Mutational analysis of a nanobody against ribosomal protein eL20

The target was large ribosomal subunit protein eL20 from Candidatus Hadarchaeia, or possibly one domain of it: MQIYRISGWFKQGLFKQKFRREVVALSKEQALERVYSLLGSRHGISRNRIHIEEVVEINPEEVTDPRVLAMLE

The starting nanobody was: EVQLVESGGGLVQPGGSLRLSCTTSTSLSNFYLMGWYRQAPGKQRELVASITKARIIFYADSMKGRFTISRDNARNTVFLEMNNLTTEDTAVYYCNARELLSGDRTKDYWGQGTQVTVSS

A model of the two together, with the target as the first chain:
């Protein structure tokens, strides 16, 4: 299990909506699937409209998302 | 007061292995993050590995595949197993414990360190 930071953007109407998410996952591939699922359920965005810019494994001390922090506590 | 005591350092030949231990004076459950750092002479202290309560683990890139961090909550102990050591691994190794405080603040506790020397 690792912590990944995934960032990118998707179009919502005429605007690019940037995102930066932290997820706990077994691999980069699983982390991406979790982000696609999360964005799809939250924004109704199909997978082909989501553009990934960065996928990196991060040290737990870098975590800022309160939901991920709660998993570490 | 929180005390961290490292042990297991010493002199080892290149290609050898060591297991470092860090024992805390209080429960490991008090710390959301435990870590190993090292400092070679004339260099800055650098992260080696870290582990959370849920055993989420991070390794610095140069340590991946050679080092293994683990924890034993019953013994209040965190381990660093180091394999295939080279002279570049020569350093003082420090244990760190990080406590999450109210208001999203953190507090770090450090051990005094244990020397690892890799020499032929």
């Amino acid at each position: 299990m690792q912590i990944y930071r995934i960032s990118g953007w998707f179009k919502q109407g005429l605007f690019k909506q940037k995102f930066r998410r932290e997820v706990v996952a077994l691999s980069k591939e699983q982390a991406l699937e979790r982000v696609y699922s999360l964005l799809g359920s939250r924004h109704g965005i199909s997978r082909n409209r989501i553009h990934i810019e960065e996928v990196v494994e991060i040290n737990p001390e870098e975590v800022t998302d309160p939901r991920v922090l709660a998993m570490l506590e | 007061e929180v005390q961290l005591v490292e042990s297991g350092g010493g002199l080892v030949q290149p290609g050898g292995s060591l297991r470092l231990s860090c024992t805390t004076s209080t429960s490991l459950s008090n710390f959301y993050l435990m870590g190993w750092y090292r400092q070679a002479p004339g260099k800055q202290r650098e992260l080696v590995a870290s582990i959370t309560k849920a055993r989420i683990i991070f390794y610095a890139d140069s340590m991946k595949g050679r080092f293994t961090i683990s924890r034993d909550n019953a013994r209040n102990t965190v381990f660093l197993e180091m394999n295939n050591l080279t002279t570049e691994d020569t350093a003082v190794y420090y244990c760190n414990a990080r406590e999450l405080l109210s208001g999203d603040r953190t507090k770090d506790y450090w051990g005094q360190g244990t020397q690892v020397t890799v020499s032929s």

The site comprised the target's N-terminal residues, V24, the stretch from E57 to E61, and the C-terminal region ending in L72 and E73. Residues are numbered sequentially along each chain, not by an antibody scheme. All structures and binding outcomes were computed, and none was measured. Each variant was made from, and compared with, the running best, initially the starting design.

1. Predicted binding fell sharply after F58L. In CDR2, the phenylalanine had lain against target E57, I58 and N59. The leucine variant could not be placed reliably, suggesting that a branched aliphatic side chain was a poor substitute for the flat ring.

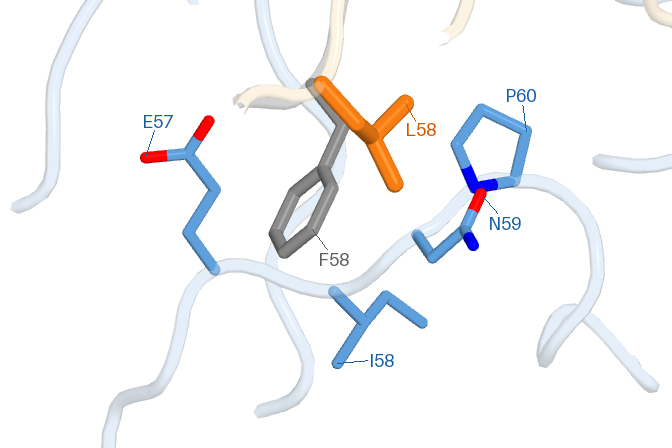
F58L overlaid on the earlier pose near target E57 to P60, with the old side chain gray, the new orange and the target blue. Only one of the repeated predictions is pictured each time, with dashes for its possible hydrogen bonds; the discussion ignores those that don't recur across predictions.

2. After K53D, the binder was predicted to hold the target far more loosely. This CDR2 lysine had rested on target E73. No dependable pose emerged, but a carboxylate beside that glutamate would plausibly be repelled.

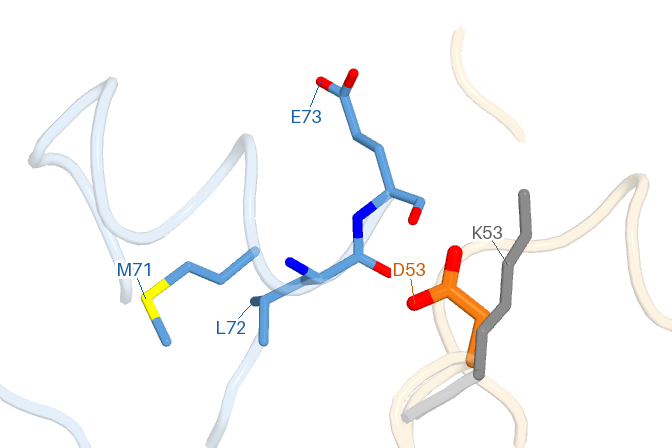
K53D overlaid on the earlier pose near target M71, L72 and E73.

3. In silico, the F58S variant's affinity declined. Serine removed the ring that had covered target E57 to N59, and the pose was again uncertain. The contacts did not explain why serine cost less than leucine.

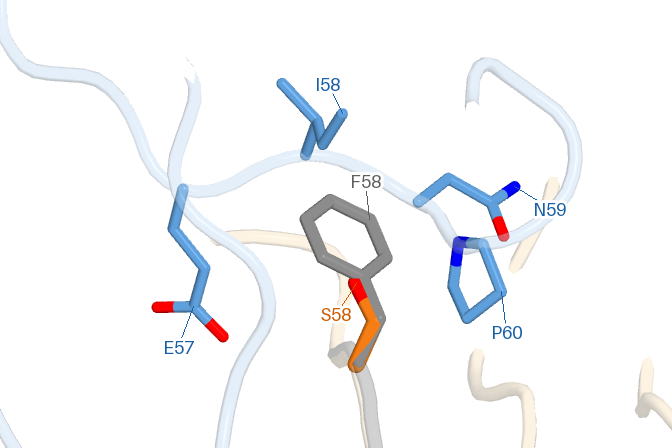
F58S overlaid on the earlier pose near target E57 to P60.

4. In the K53G variant, the modelled interaction was strengthened. The lysine's contact with target E73 gave way to a main-chain hydrogen bond with L72, and binder A54 also bonded to that backbone and packed against L72. Removing the long side chain probably let CDR2 approach more closely. This variant became the running best.

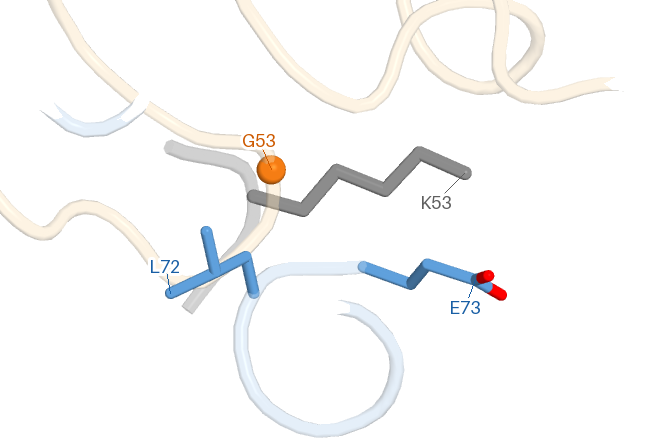
K53G beside target L72 and E73.

5. Predicted binding after L33V was stronger. The shorter CDR1 side chain still touched target P60 and E61. Binder R98 gained a hydrogen bond to the E61 backbone, although binder D108 now lay near that like-charged residue. Valine may have left more room around E61, and it was carried forward.

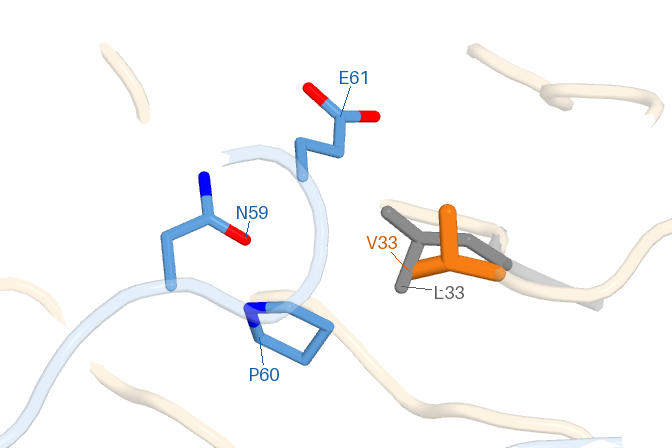
L33V beside target N59, P60 and E61.

6. Computed binding was greatly reduced by K107P. This CDR3 lysine had made no persistent target contact, and the variant lacked a reliable pose. Proline restricts the backbone and lacks an amide hydrogen, so it may have distorted the loop.

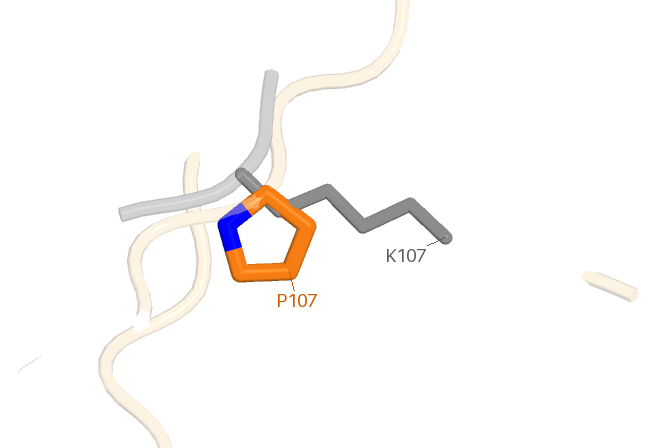
K107P overlaid on the earlier pose, with no target residue near enough to draw.

7. After F58W and D104V together, the binder was predicted to hold the target more tightly. Tryptophan kept the contacts with target E57, N59 and P60 but not I58. In CDR3, valine added target L69 to the aspartate's contact with P66, suiting that nonpolar patch. Binder S50 switched its hydrogen bond from N59 to E61, while Y37 lost its hydrogen bond and R98 its salt bridge to E61. Neither mutation could be credited separately, and both were retained.

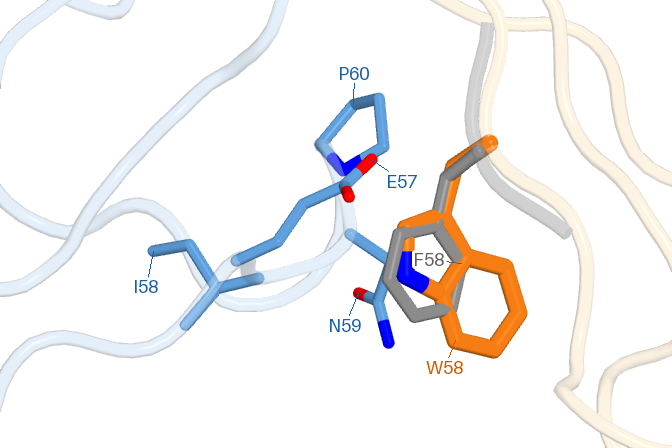
F58W beside target E57, I58, N59 and P60.

8. In silico, the Y32N variant's affinity dropped steeply. The CDR1 tyrosine had spanned target L69, L72 and E73, whereas asparagine reached only E73. Binder V33 and S50 also lost their contacts with E61. A small amide apparently could not replace a ring over the two leucines.

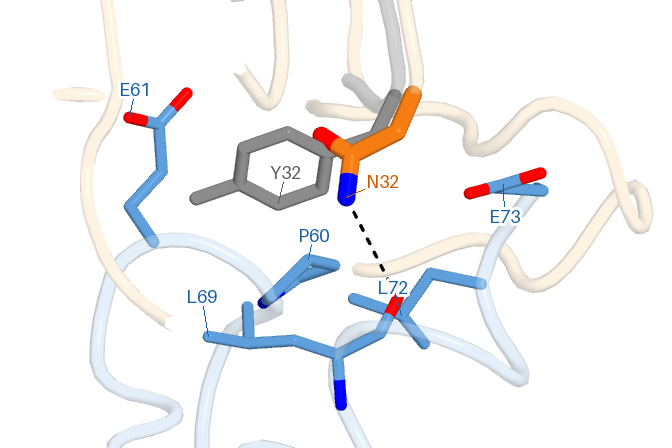
Y32N among target P60, E61, L69, L72 and E73.

9. In the variant combining T52L and I57L, the modelled interaction was greatly weakened. Within CDR2, T52 had packed against target P60 and L72, while I57 only grazed E57. Leucine may have been too bulky at position 52, but with two mutations and no trustworthy pose, the cause remained unresolved.

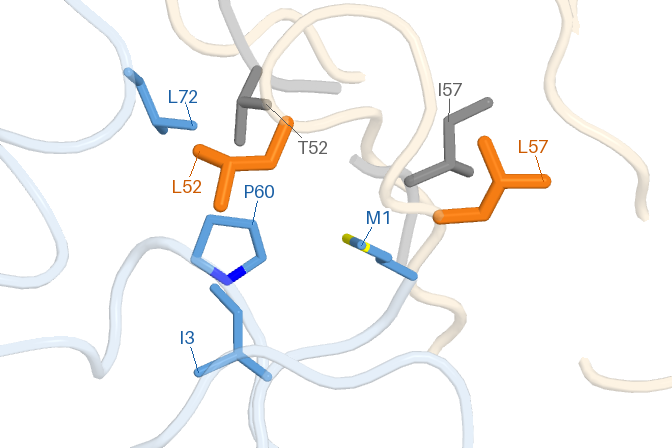
T52L and I57L overlaid on the earlier pose near target M1, I3, P60 and L72.

10. Predicted binding after G53S was about the same. Serine preserved the main-chain bond to target L72 and touched E73, while binder A54 lost its backbone bond to E73. A small neutral side chain thus seemed tolerable, but the running best kept glycine.

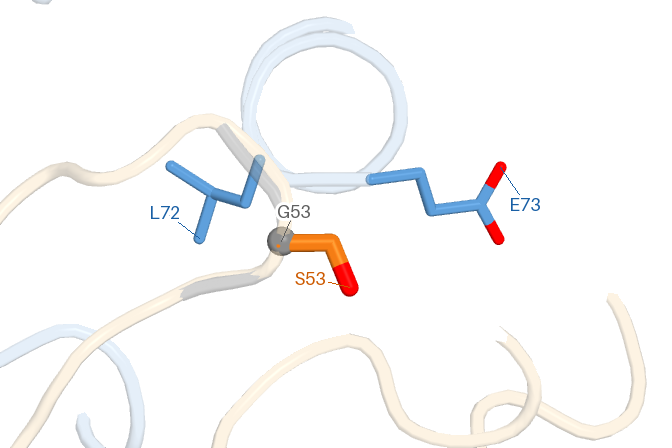
G53S beside target L72 and E73.

11. Computed binding fell markedly after R98Y. The CDR3 arginine had packed against target E61 and hydrogen-bonded to its backbone, and tyrosine kept only the packing. Binder Y32 also lost contact with L69 and L72, which new contacts from I56 and I57 evidently did not offset.

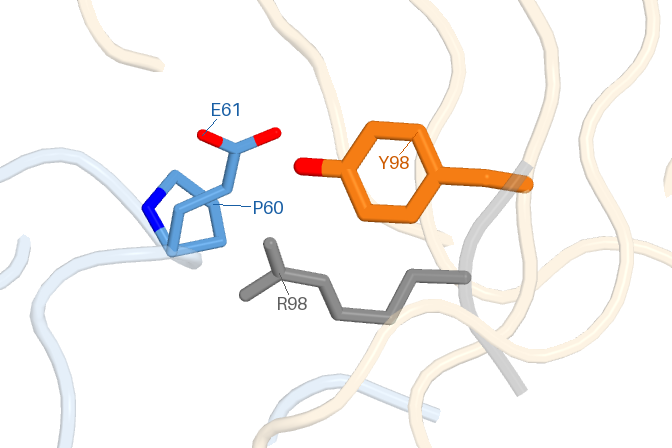
R98Y beside target P60 and E61.

12. After Y32H, the binder was predicted to hold on much more loosely. Histidine only brushed target L69, L72 and E73, and binder V33 and S50 again lost E61. Its smaller, more polar ring seemed unable to cover the surface that tyrosine had.

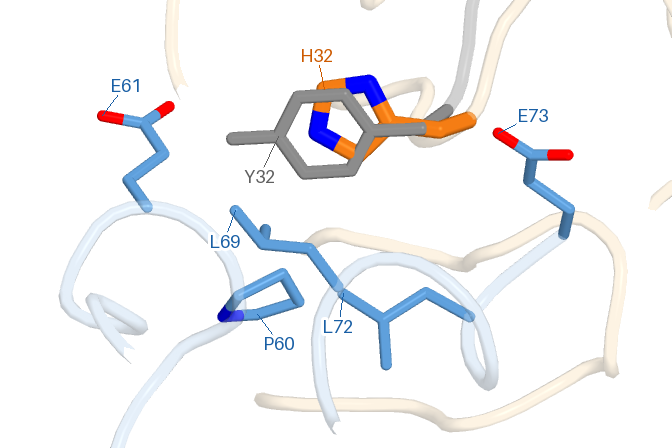
Y32H among target P60, E61, L69, L72 and E73.

13. In silico, the R98N variant's affinity declined. Asparagine hydrogen-bonded to target E61 but lacked the arginine's packing. Binder Y37 and R105 gained hydrogen bonds, while V33 and S50 lost E61 and V104 lost P66. Both replacements at position 98 suggested that arginine's reach and positive charge suited this acidic site.

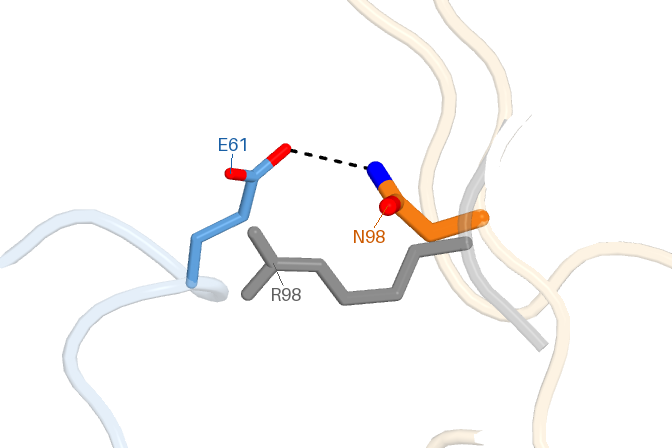
R98N beside target E61.

14. In the S50I variant, the modelled interaction was severely weakened. This CDR2 serine's hydrogen bond to target E61 was exchanged for packing against N59, P60 and E61. Binder V33 lost P60 and E61, and R98 traded its backbone bond for a salt bridge. Isoleucine probably crowded a spot better served by a small hydroxyl.

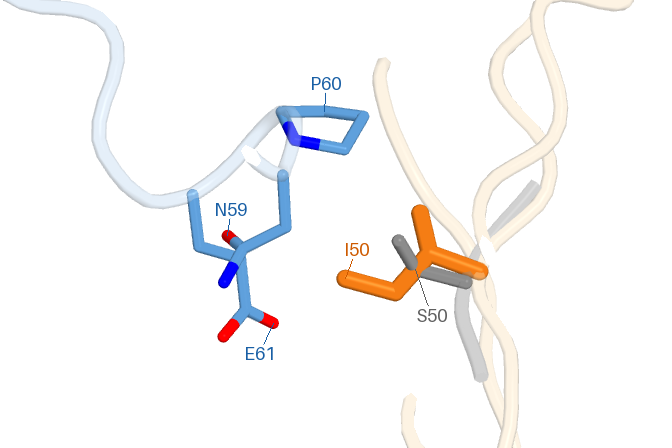
S50I beside target N59, P60 and E61.

15. Predicted binding after V33H was much weaker. Histidine still contacted target P60 and E61, but binder S50 and R98 lost their hydrogen bonds to E61, although Y37 gained one and R98 formed a salt bridge. Like the original leucine, histidine may have been larger than this position comfortably allowed.

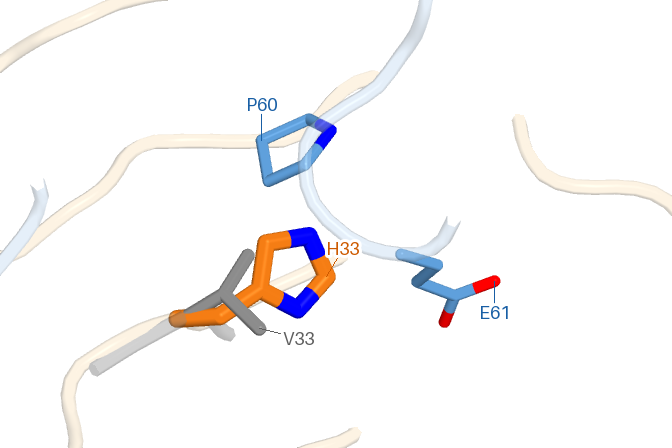
V33H beside target P60 and E61.

16. Computed binding was greatly reduced by Y32R. Arginine formed a salt bridge with target E73 and still touched L72, but lost L69. Binder V33 and S50 lost E61, and A54 its bond to E73. The charge pair apparently could not compensate for the tyrosine's broad packing.

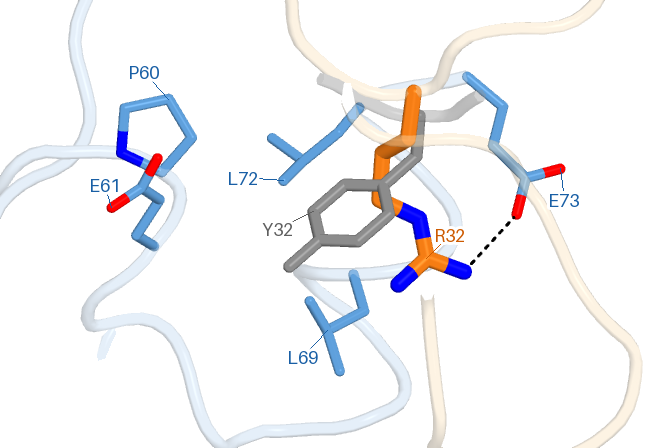
Y32R among target P60, E61, L69, L72 and E73.

The best design overall was variant 7, carrying L33V, K53G, F58W and D104V. Its interface was modelled with confidence, and it was predicted to bind far better than the starting design: EVQLVESGGGLVQPGGSLRLSCTTSTSLSNFYVMGWYRQAPGKQRELVASITGARIIWYADSMKGRFTISRDNARNTVFLEMNNLTTEDTAVYYCNARELLSGVRTKDYWGQGTQVTVSS

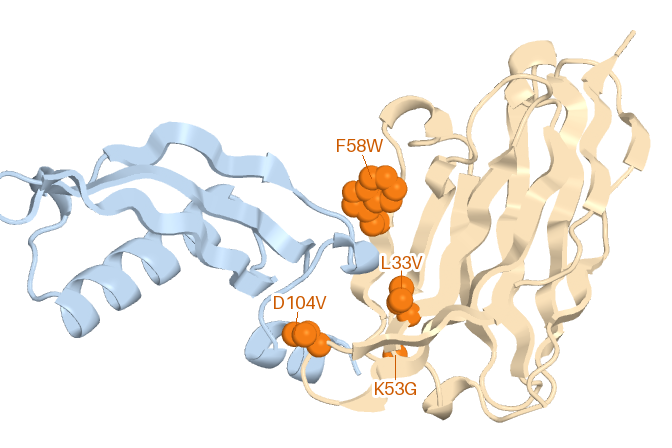
The final complex, with the target pale blue, the binder pale orange and the side chains changed from the start as orange spheres.

The predictions favored aromatic packing at two places: tyrosine at binder position 32 over target L69, L72 and E73, and tryptophan or phenylalanine at 58 along E57 to P60. Around target P60 and E61, they favored a compact valine at 33, a small hydrogen-bonding serine at 50 and arginine at 98. Glycine or serine at 53 accommodated backbone pairing with target L72. Valine at 104 met P66 and L69, although it was tested only alongside F58W, and binder T52, I56 and L100 supplied further packing.

The predictions disfavored an acid at 53, bulk at 33 or 50, loss of the large rings at 32 or 58, replacement of R98, proline at 107 and paired leucines at 52 and 57. New salt bridges to target E61 or E73 did not rescue variants that gave up close packing or backbone hydrogen bonds.